Substitutions in a minibinder against a Fusarium RanBP2-type domain-containing protein

The target is a RanBP2-type domain-containing protein from Fusarium.

Target sequence: MRLTTTLDPNHKYWDCQKPIGGGENCNTANDVNEKKCRLCGYKIDGTMRIMAVDENKKIIGELHSVDSQTGEITWEYGDF

Starting binder sequence: DLLAYFDRFRVSSPEEREGLRRVRRVFERTGSLREMRRAIKEVDRELARRSGDPRKFADFIYRLQLLAWTLRRRRRQLRAQQ

In silico complex, binder last:
């Protein structure tokens, strides 16, 4: 497991986990370069769990933190 | 404690129930999240082959992957409290 601000080469999307009602989460895959979910509008701010996924929607990591001043995202990747 | 997460995992079909049971058993016997993730891949391949449709169980497989990441987070939290 490693913490980094450098995107893993296989990190293609992030999955939004924002609750959208009825016991459902958004689960929308967003391009790794987008900071805002294309469906529900959630902006990555470190308050919610989001998953890092590859081109096959395999989970390879998760959000660790977002720098409150710069907006820089730290991801946690790795095998476990 | 960690096995309780499996009890809350809902399934919609006999195929999903069988897949969950296999993954749970691997984690129960090994205590290994790596082995659990390997088992998830094996279940994914088997379900895709049986159904002829790799998308039919995609949500189920994703939720299993999420379960493994949830277990990892919880286990790290518990170890950090010691």
């Amino acid at each position: 497991m490693r913490l980094t601000t450098t995107l893993d080469p296989n990190h293609k999307y992030w999955d939004c986990q924002k609750p959208i009602g009825g016991g459902e989460n958004c689960n929308t895959a967003n391009d790794v370069n987008e900071k805002k979910c294309r469906l529900c509008g959630y902006k990555i701010d470190g308050t919610m769990r989001i998953m890092a996924v590859d081109e096959n929607k395999k989970i390879i990591g998760e959000l660790h933190s977002v720098d409150s001043q710069t907006g820089e995202i730290t991801w946690e990747y790795g095998d476990f | 404690d960690l096995l309780a997460y499996f009890d809350r995992f809902r399934v919609s079909s006999p195929e999903e129930r069988e897949g969950l049971r296999r993954v749970r058993r691997v984690f129960e016997r090994t205590g290994s999240l790596r082995e659990m993730r390997r088992a998830i891949k094996e279940v994914d391949r088997e379900l895709a082959r049986r159904s002829g449709d790799p998308r039919k169980f995609a949500d189920f497989i994703y939720r299993l992957q999420l379960l493994a990441w949830t277990l990892r987070r919880r286990r790290r939290q518990l170890r950090a409290q010691q």

All structures and outcomes here are computed predictions, and none has been checked by experiment.

The first mutant carries Q65R in helix 4 of the binder, where Q65 lies against target I59 and hydrogen bonds to its backbone. Predicted affinity falls, so the starting design remains the current lead. The mutant has no reliable pose, but arginine is probably too long to reproduce the amide's backbone bond.

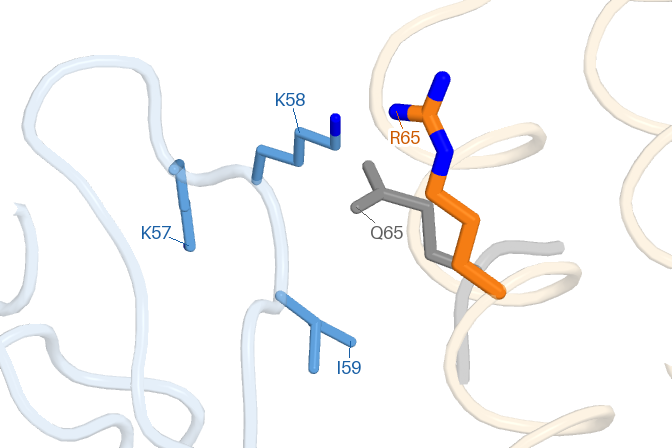
Q65R beside target K57, K58 and I59, with the old side chain gray, the new one orange and target residues blue. Only one of the repeated predictions is pictured each time, with dashes for its possible hydrogen bonds; some don't hold up in repeat predictions, and the text doesn't count them.

Farther along helix 4, R73N replaces an arginine that forms a salt bridge with target E62 but sits near the positive target R49. Predicted affinity holds steady, and R73 stays. N73 hydrogen bonds to E62, while binder R72 loses its bridge to that residue and some packing is lost elsewhere. Relief of repulsion may offset these losses.

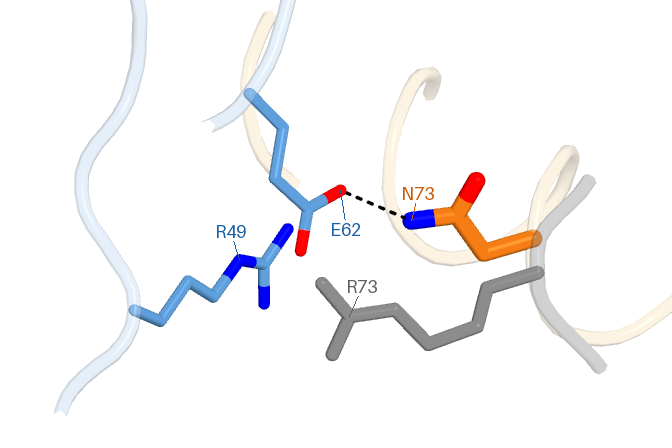
R73N with target R49 and E62.

R76K alters a helix 4 arginine that pairs with target E76. Predicted affinity is essentially unchanged, and the substitution is not kept. Lysine makes the same salt bridge, suggesting that either positive side chain serves.

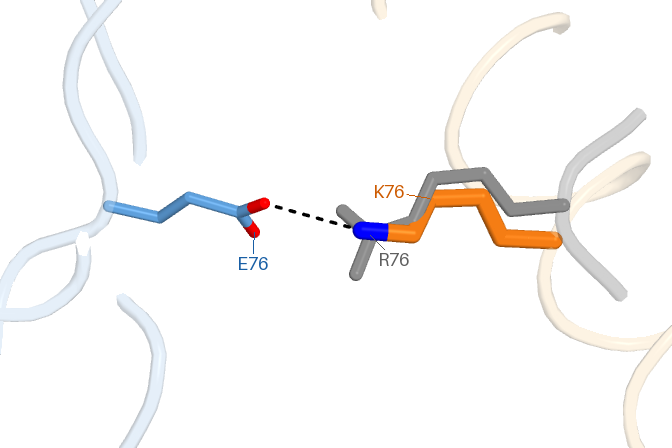
R76K beside target E76.

In Y62L, leucine replaces a helix 4 tyrosine that hydrogen bonds to target D15 and rests against D15, K57 and I59. Predicted affinity falls sharply, and the tyrosine is retained. The mutant cannot be placed with confidence. Leucine has neither a flat ring nor a hydroxyl, so it probably matches this partly polar patch poorly.

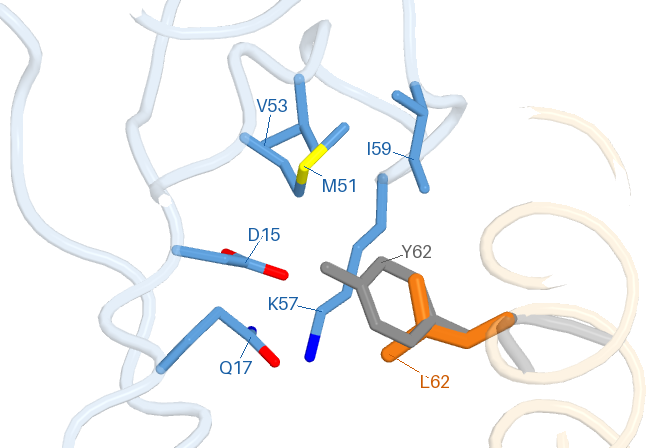
Y62L laid onto the earlier design's pose, with target D15, Q17, M51, V53, K57 and I59.

The next mutant combines R34E and T70S. Binder R34, in helix 3, only grazes target F80, while T70, in helix 4, hydrogen bonds to target R49. The pair leaves predicted affinity about level, and neither is adopted. E34 remains marginal, S70 keeps the hydrogen bond, and binder L66 gains contact with target Q17. The hydroxyl shared by serine and threonine may be all that position 70 needs.

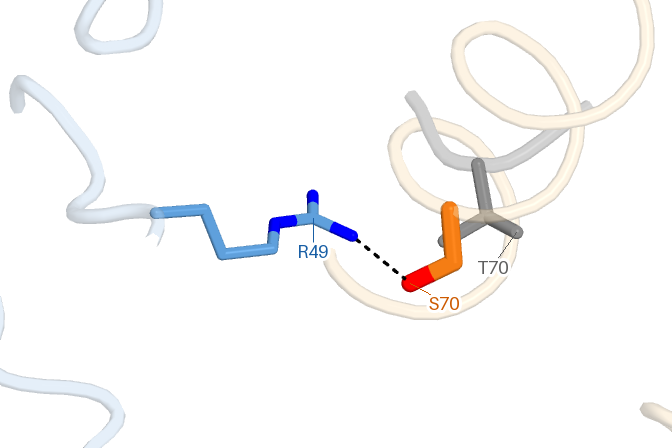
T70S beside target R49.

R34I puts a branched hydrocarbon in place of the same arginine at the edge of target F80. There is no appreciable change in predicted affinity, so the current lead stands. Isoleucine does settle against F80, but this peripheral contact seems to add little.

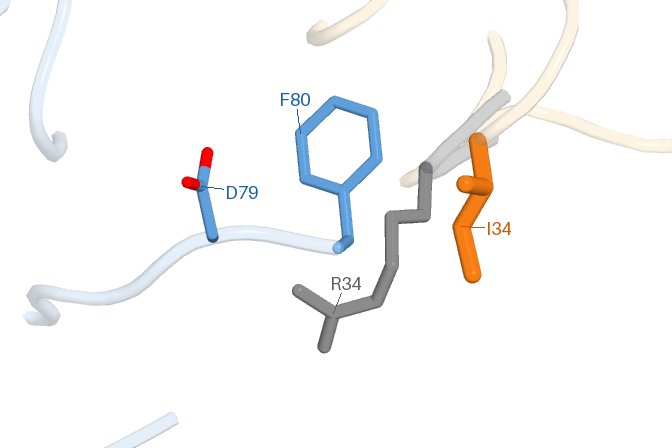
R34I with target D79 and F80.

Y62W exchanges the tyrosine that meets target D15, K57 and I59 for a larger aromatic residue. A steep fall in predicted affinity rules it out. No dependable pose emerges, but the indole may be too bulky, or unable to present a donor to D15. Together with the leucine result, this suggests that hydrophobicity alone is insufficient here.

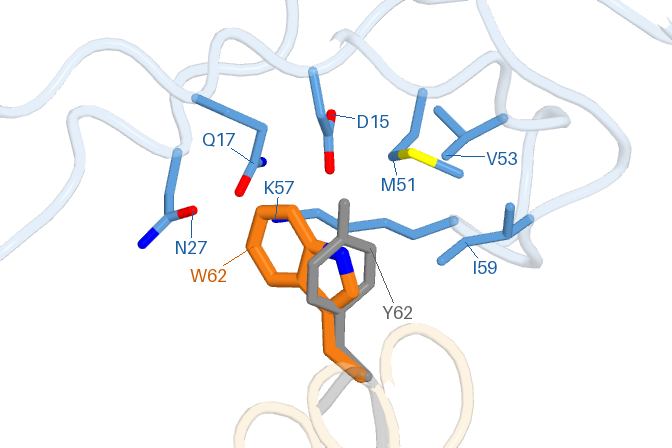
Y62W laid onto the earlier design's pose, with target D15, Q17, N27, M51, V53, K57 and I59.

With R34K, the binder residue that brushes target F80 changes shape but stays positive. Predicted affinity hardly moves, and R34 remains. Lysine makes equally little contact. Since acidic, basic and hydrophobic residues have all been tolerated, position 34 probably contributes little.

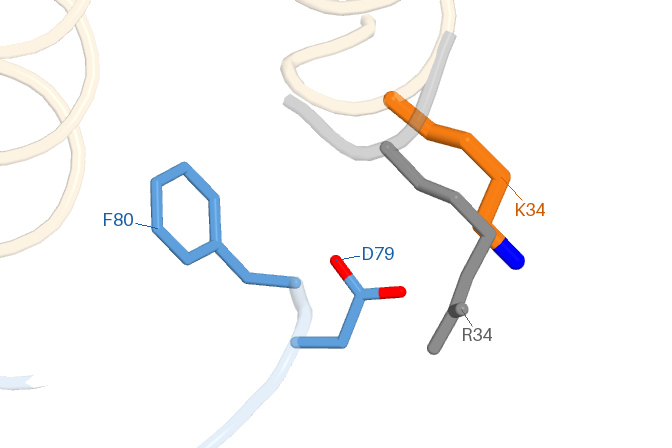
R34K with target D79 and F80.

W69Y changes a helix 4 tryptophan that spreads across target M1, M51, I59, I60, G61, E62 and F80. Predicted affinity rises, and this mutant becomes the current lead. Tyrosine gives up M1 and I60 but keeps the other contacts and hydrogen bonds to the backbone of G61. Elsewhere, binder R37 bonds to the target G78 backbone, binder D44 pairs with target K58, and binder Y62 bonds to target Q17, although binder A68 and R72 lose some packing. The smaller ring and its anchoring hydroxyl may let the surrounding polar groups seat better.

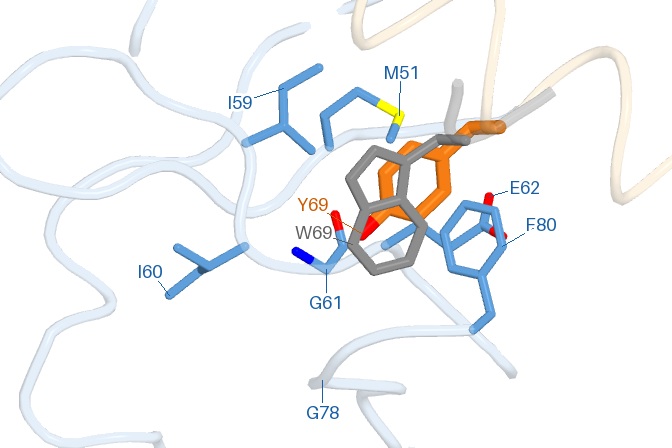
W69Y among target M51, I59, I60, G61, E62, G78 and F80.

Y62L is now tried in this background, where the tyrosine hydrogen bonds to target D15 and Q17 and lies against D15 and I59. Predicted affinity falls far below that of the current lead, which keeps Y62. Once more there is no trustworthy pose, consistent with a continuing need for the ring and hydroxyl.

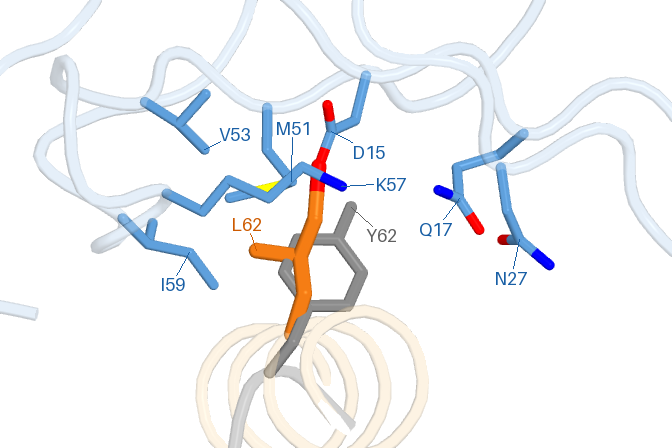
Y62L with target D15, Q17, N27, M51, V53, K57 and I59.

R72M removes the charge from a helix 4 residue that forms salt bridges with target E62 and E76 and leans on target F80. The result is a large fall in predicted affinity, and the mutant is dropped. Methionine touches target M1, G78, D79 and F80 but cannot pair with the glutamates. Binder R37 also loses its bonds to target G78 and D79 and lies against the like-charged target K58, which loses its bridge to binder D44. The new packing apparently cannot repay the loss of this polar network.

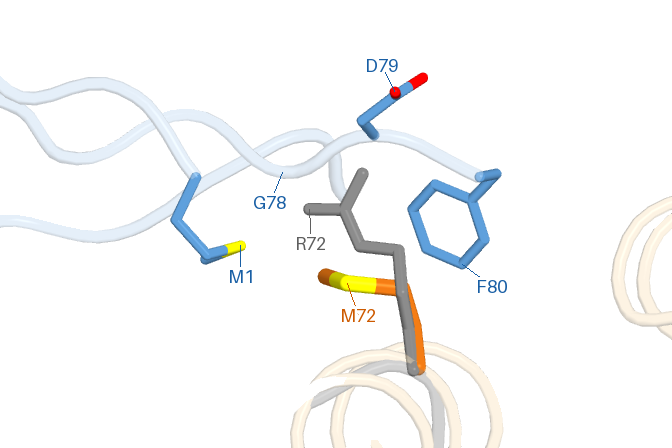
R72M with target M1, G78, D79 and F80, the old binder laid onto the new pose.

A58E lengthens a helix 4 alanine that has no consistent contact with the target. Predicted affinity rises, so A58E joins W69Y in the current lead. The glutamate reaches target K57 and lies against it. No salt bridge is seen, but a negative charge plausibly suits this loop, which also carries target K58.

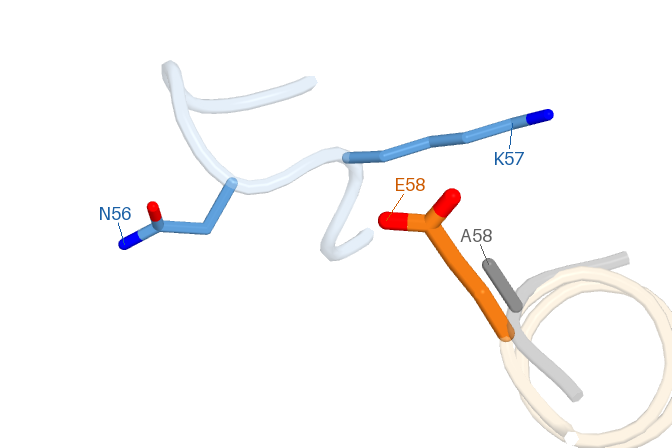
A58E beside target N56 and K57.

R37G and R75Q are introduced together. Binder R37, in helix 3, pairs with target D79 and rests on target F80, whereas R75, in helix 4, makes no lasting contact. With both substitutions, predicted affinity rises, and both are carried forward. G37 scarcely reaches F80 and Q75 remains uninvolved, but binder K41 now pairs with D79 and binder A68 regains contact with F80. Removing a bulky side chain may let its neighbors approach, and a lower positive charge may also help. Neither substitution is tested alone, so the credit cannot be divided.

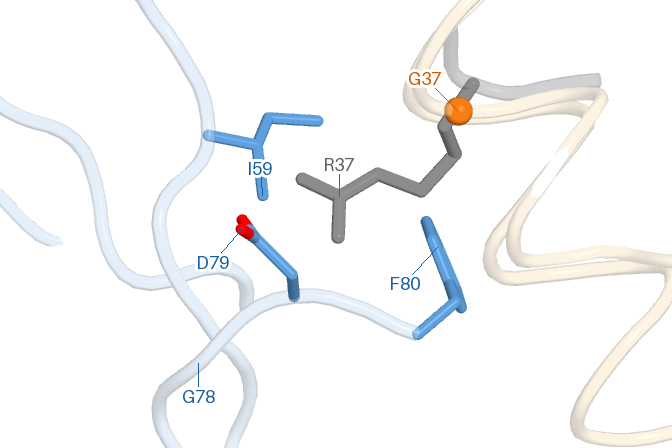
R37G with target I59, G78, D79 and F80.

Q65D places a short acidic residue where glutamine contacts target K58 and I59 and hydrogen bonds to the I59 backbone. Predicted affinity falls steeply, and Q65 is kept. The pose shifts, D65 only skims I59, and binder E58 loses contact with target K57. Aspartate has less reach and no side-chain donor. Taken with Q65R, this suggests that the site prefers an amide of glutamine's length.

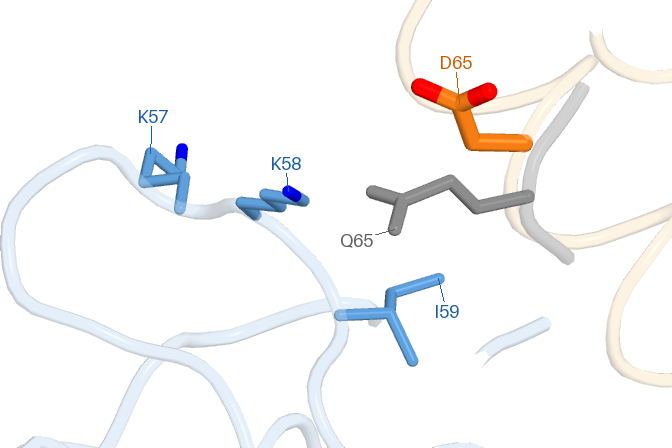
Q65D beside target K57, K58 and I59.

Y69L replaces the ring that covers target M51, I59, G61, E62 and F80 and hydrogen bonds to the G61 backbone. This brings a large fall in predicted affinity, leaving the current lead in place. Leucine touches only I59 and F80, and binder L66 loses its hold on I59. The likely cost is the loss of both broad packing, which tryptophan also supplies, and the hydroxyl bond.

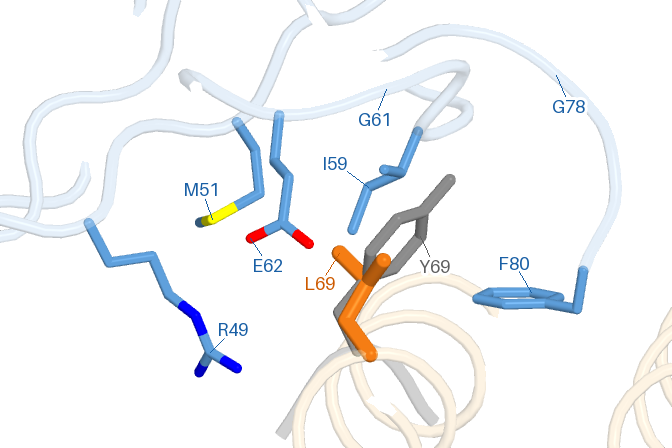
Y69L among target R49, M51, I59, G61, E62, G78 and F80.

T70S, this time alone, trims a methyl group from the threonine that hydrogen bonds to target R49. Predicted affinity stays about the same, and T70 is retained. Serine preserves the bond, so the methyl appears dispensable.

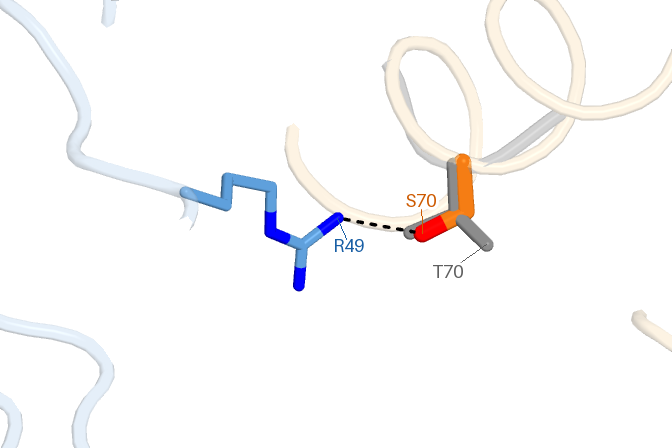
T70S with target R49.

The best design overall carries R37G, A58E, W69Y and R75Q. Its predicted affinity is far above that of the starting binder, and its interface is modelled with confidence.

Final binder sequence: DLLAYFDRFRVSSPEEREGLRRVRRVFERTGSLREMGRAIKEVDRELARRSGDPRKFEDFIYRLQLLAYTLRRRQRQLRAQQ

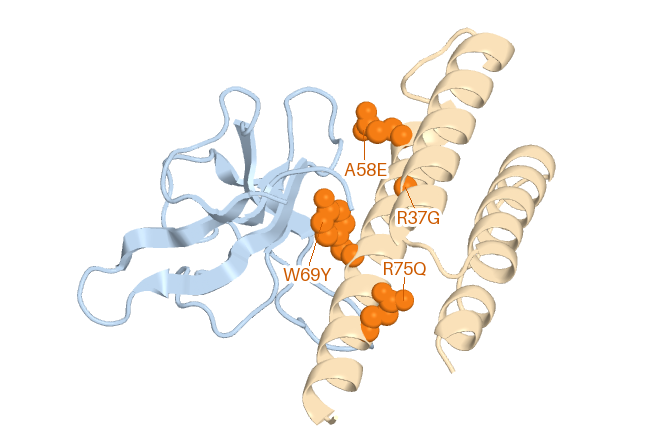
The whole final complex, with the target pale blue, the binder pale orange and side chains that differ from the start as orange spheres.

Against this target, the predictions favor a helix that combines packing around target M51, I59 and F80 with well-placed polar groups. Binder positions 62, 65, 69 and 72 carry the interface. They favor tyrosine at 62 to bond with target D15 and Q17, glutamine at 65 for the target I59 backbone, tyrosine at 69 for broad packing and the target G61 backbone, and arginine at 72 to pair with target E62 and E76.

Around this core, the predictions favor binder E58 beside target K57, and binder G37 and Q75 as a pair. The binder tolerates serine or threonine at 70, arginine or asparagine at 73, arginine or lysine at 76, and varied chemistry at 34. The changes to avoid, as modelled, are leucine at either tyrosine, tryptophan at 62, arginine or aspartate at 65, and trading the charge at 72 for methionine's hydrophobic contact.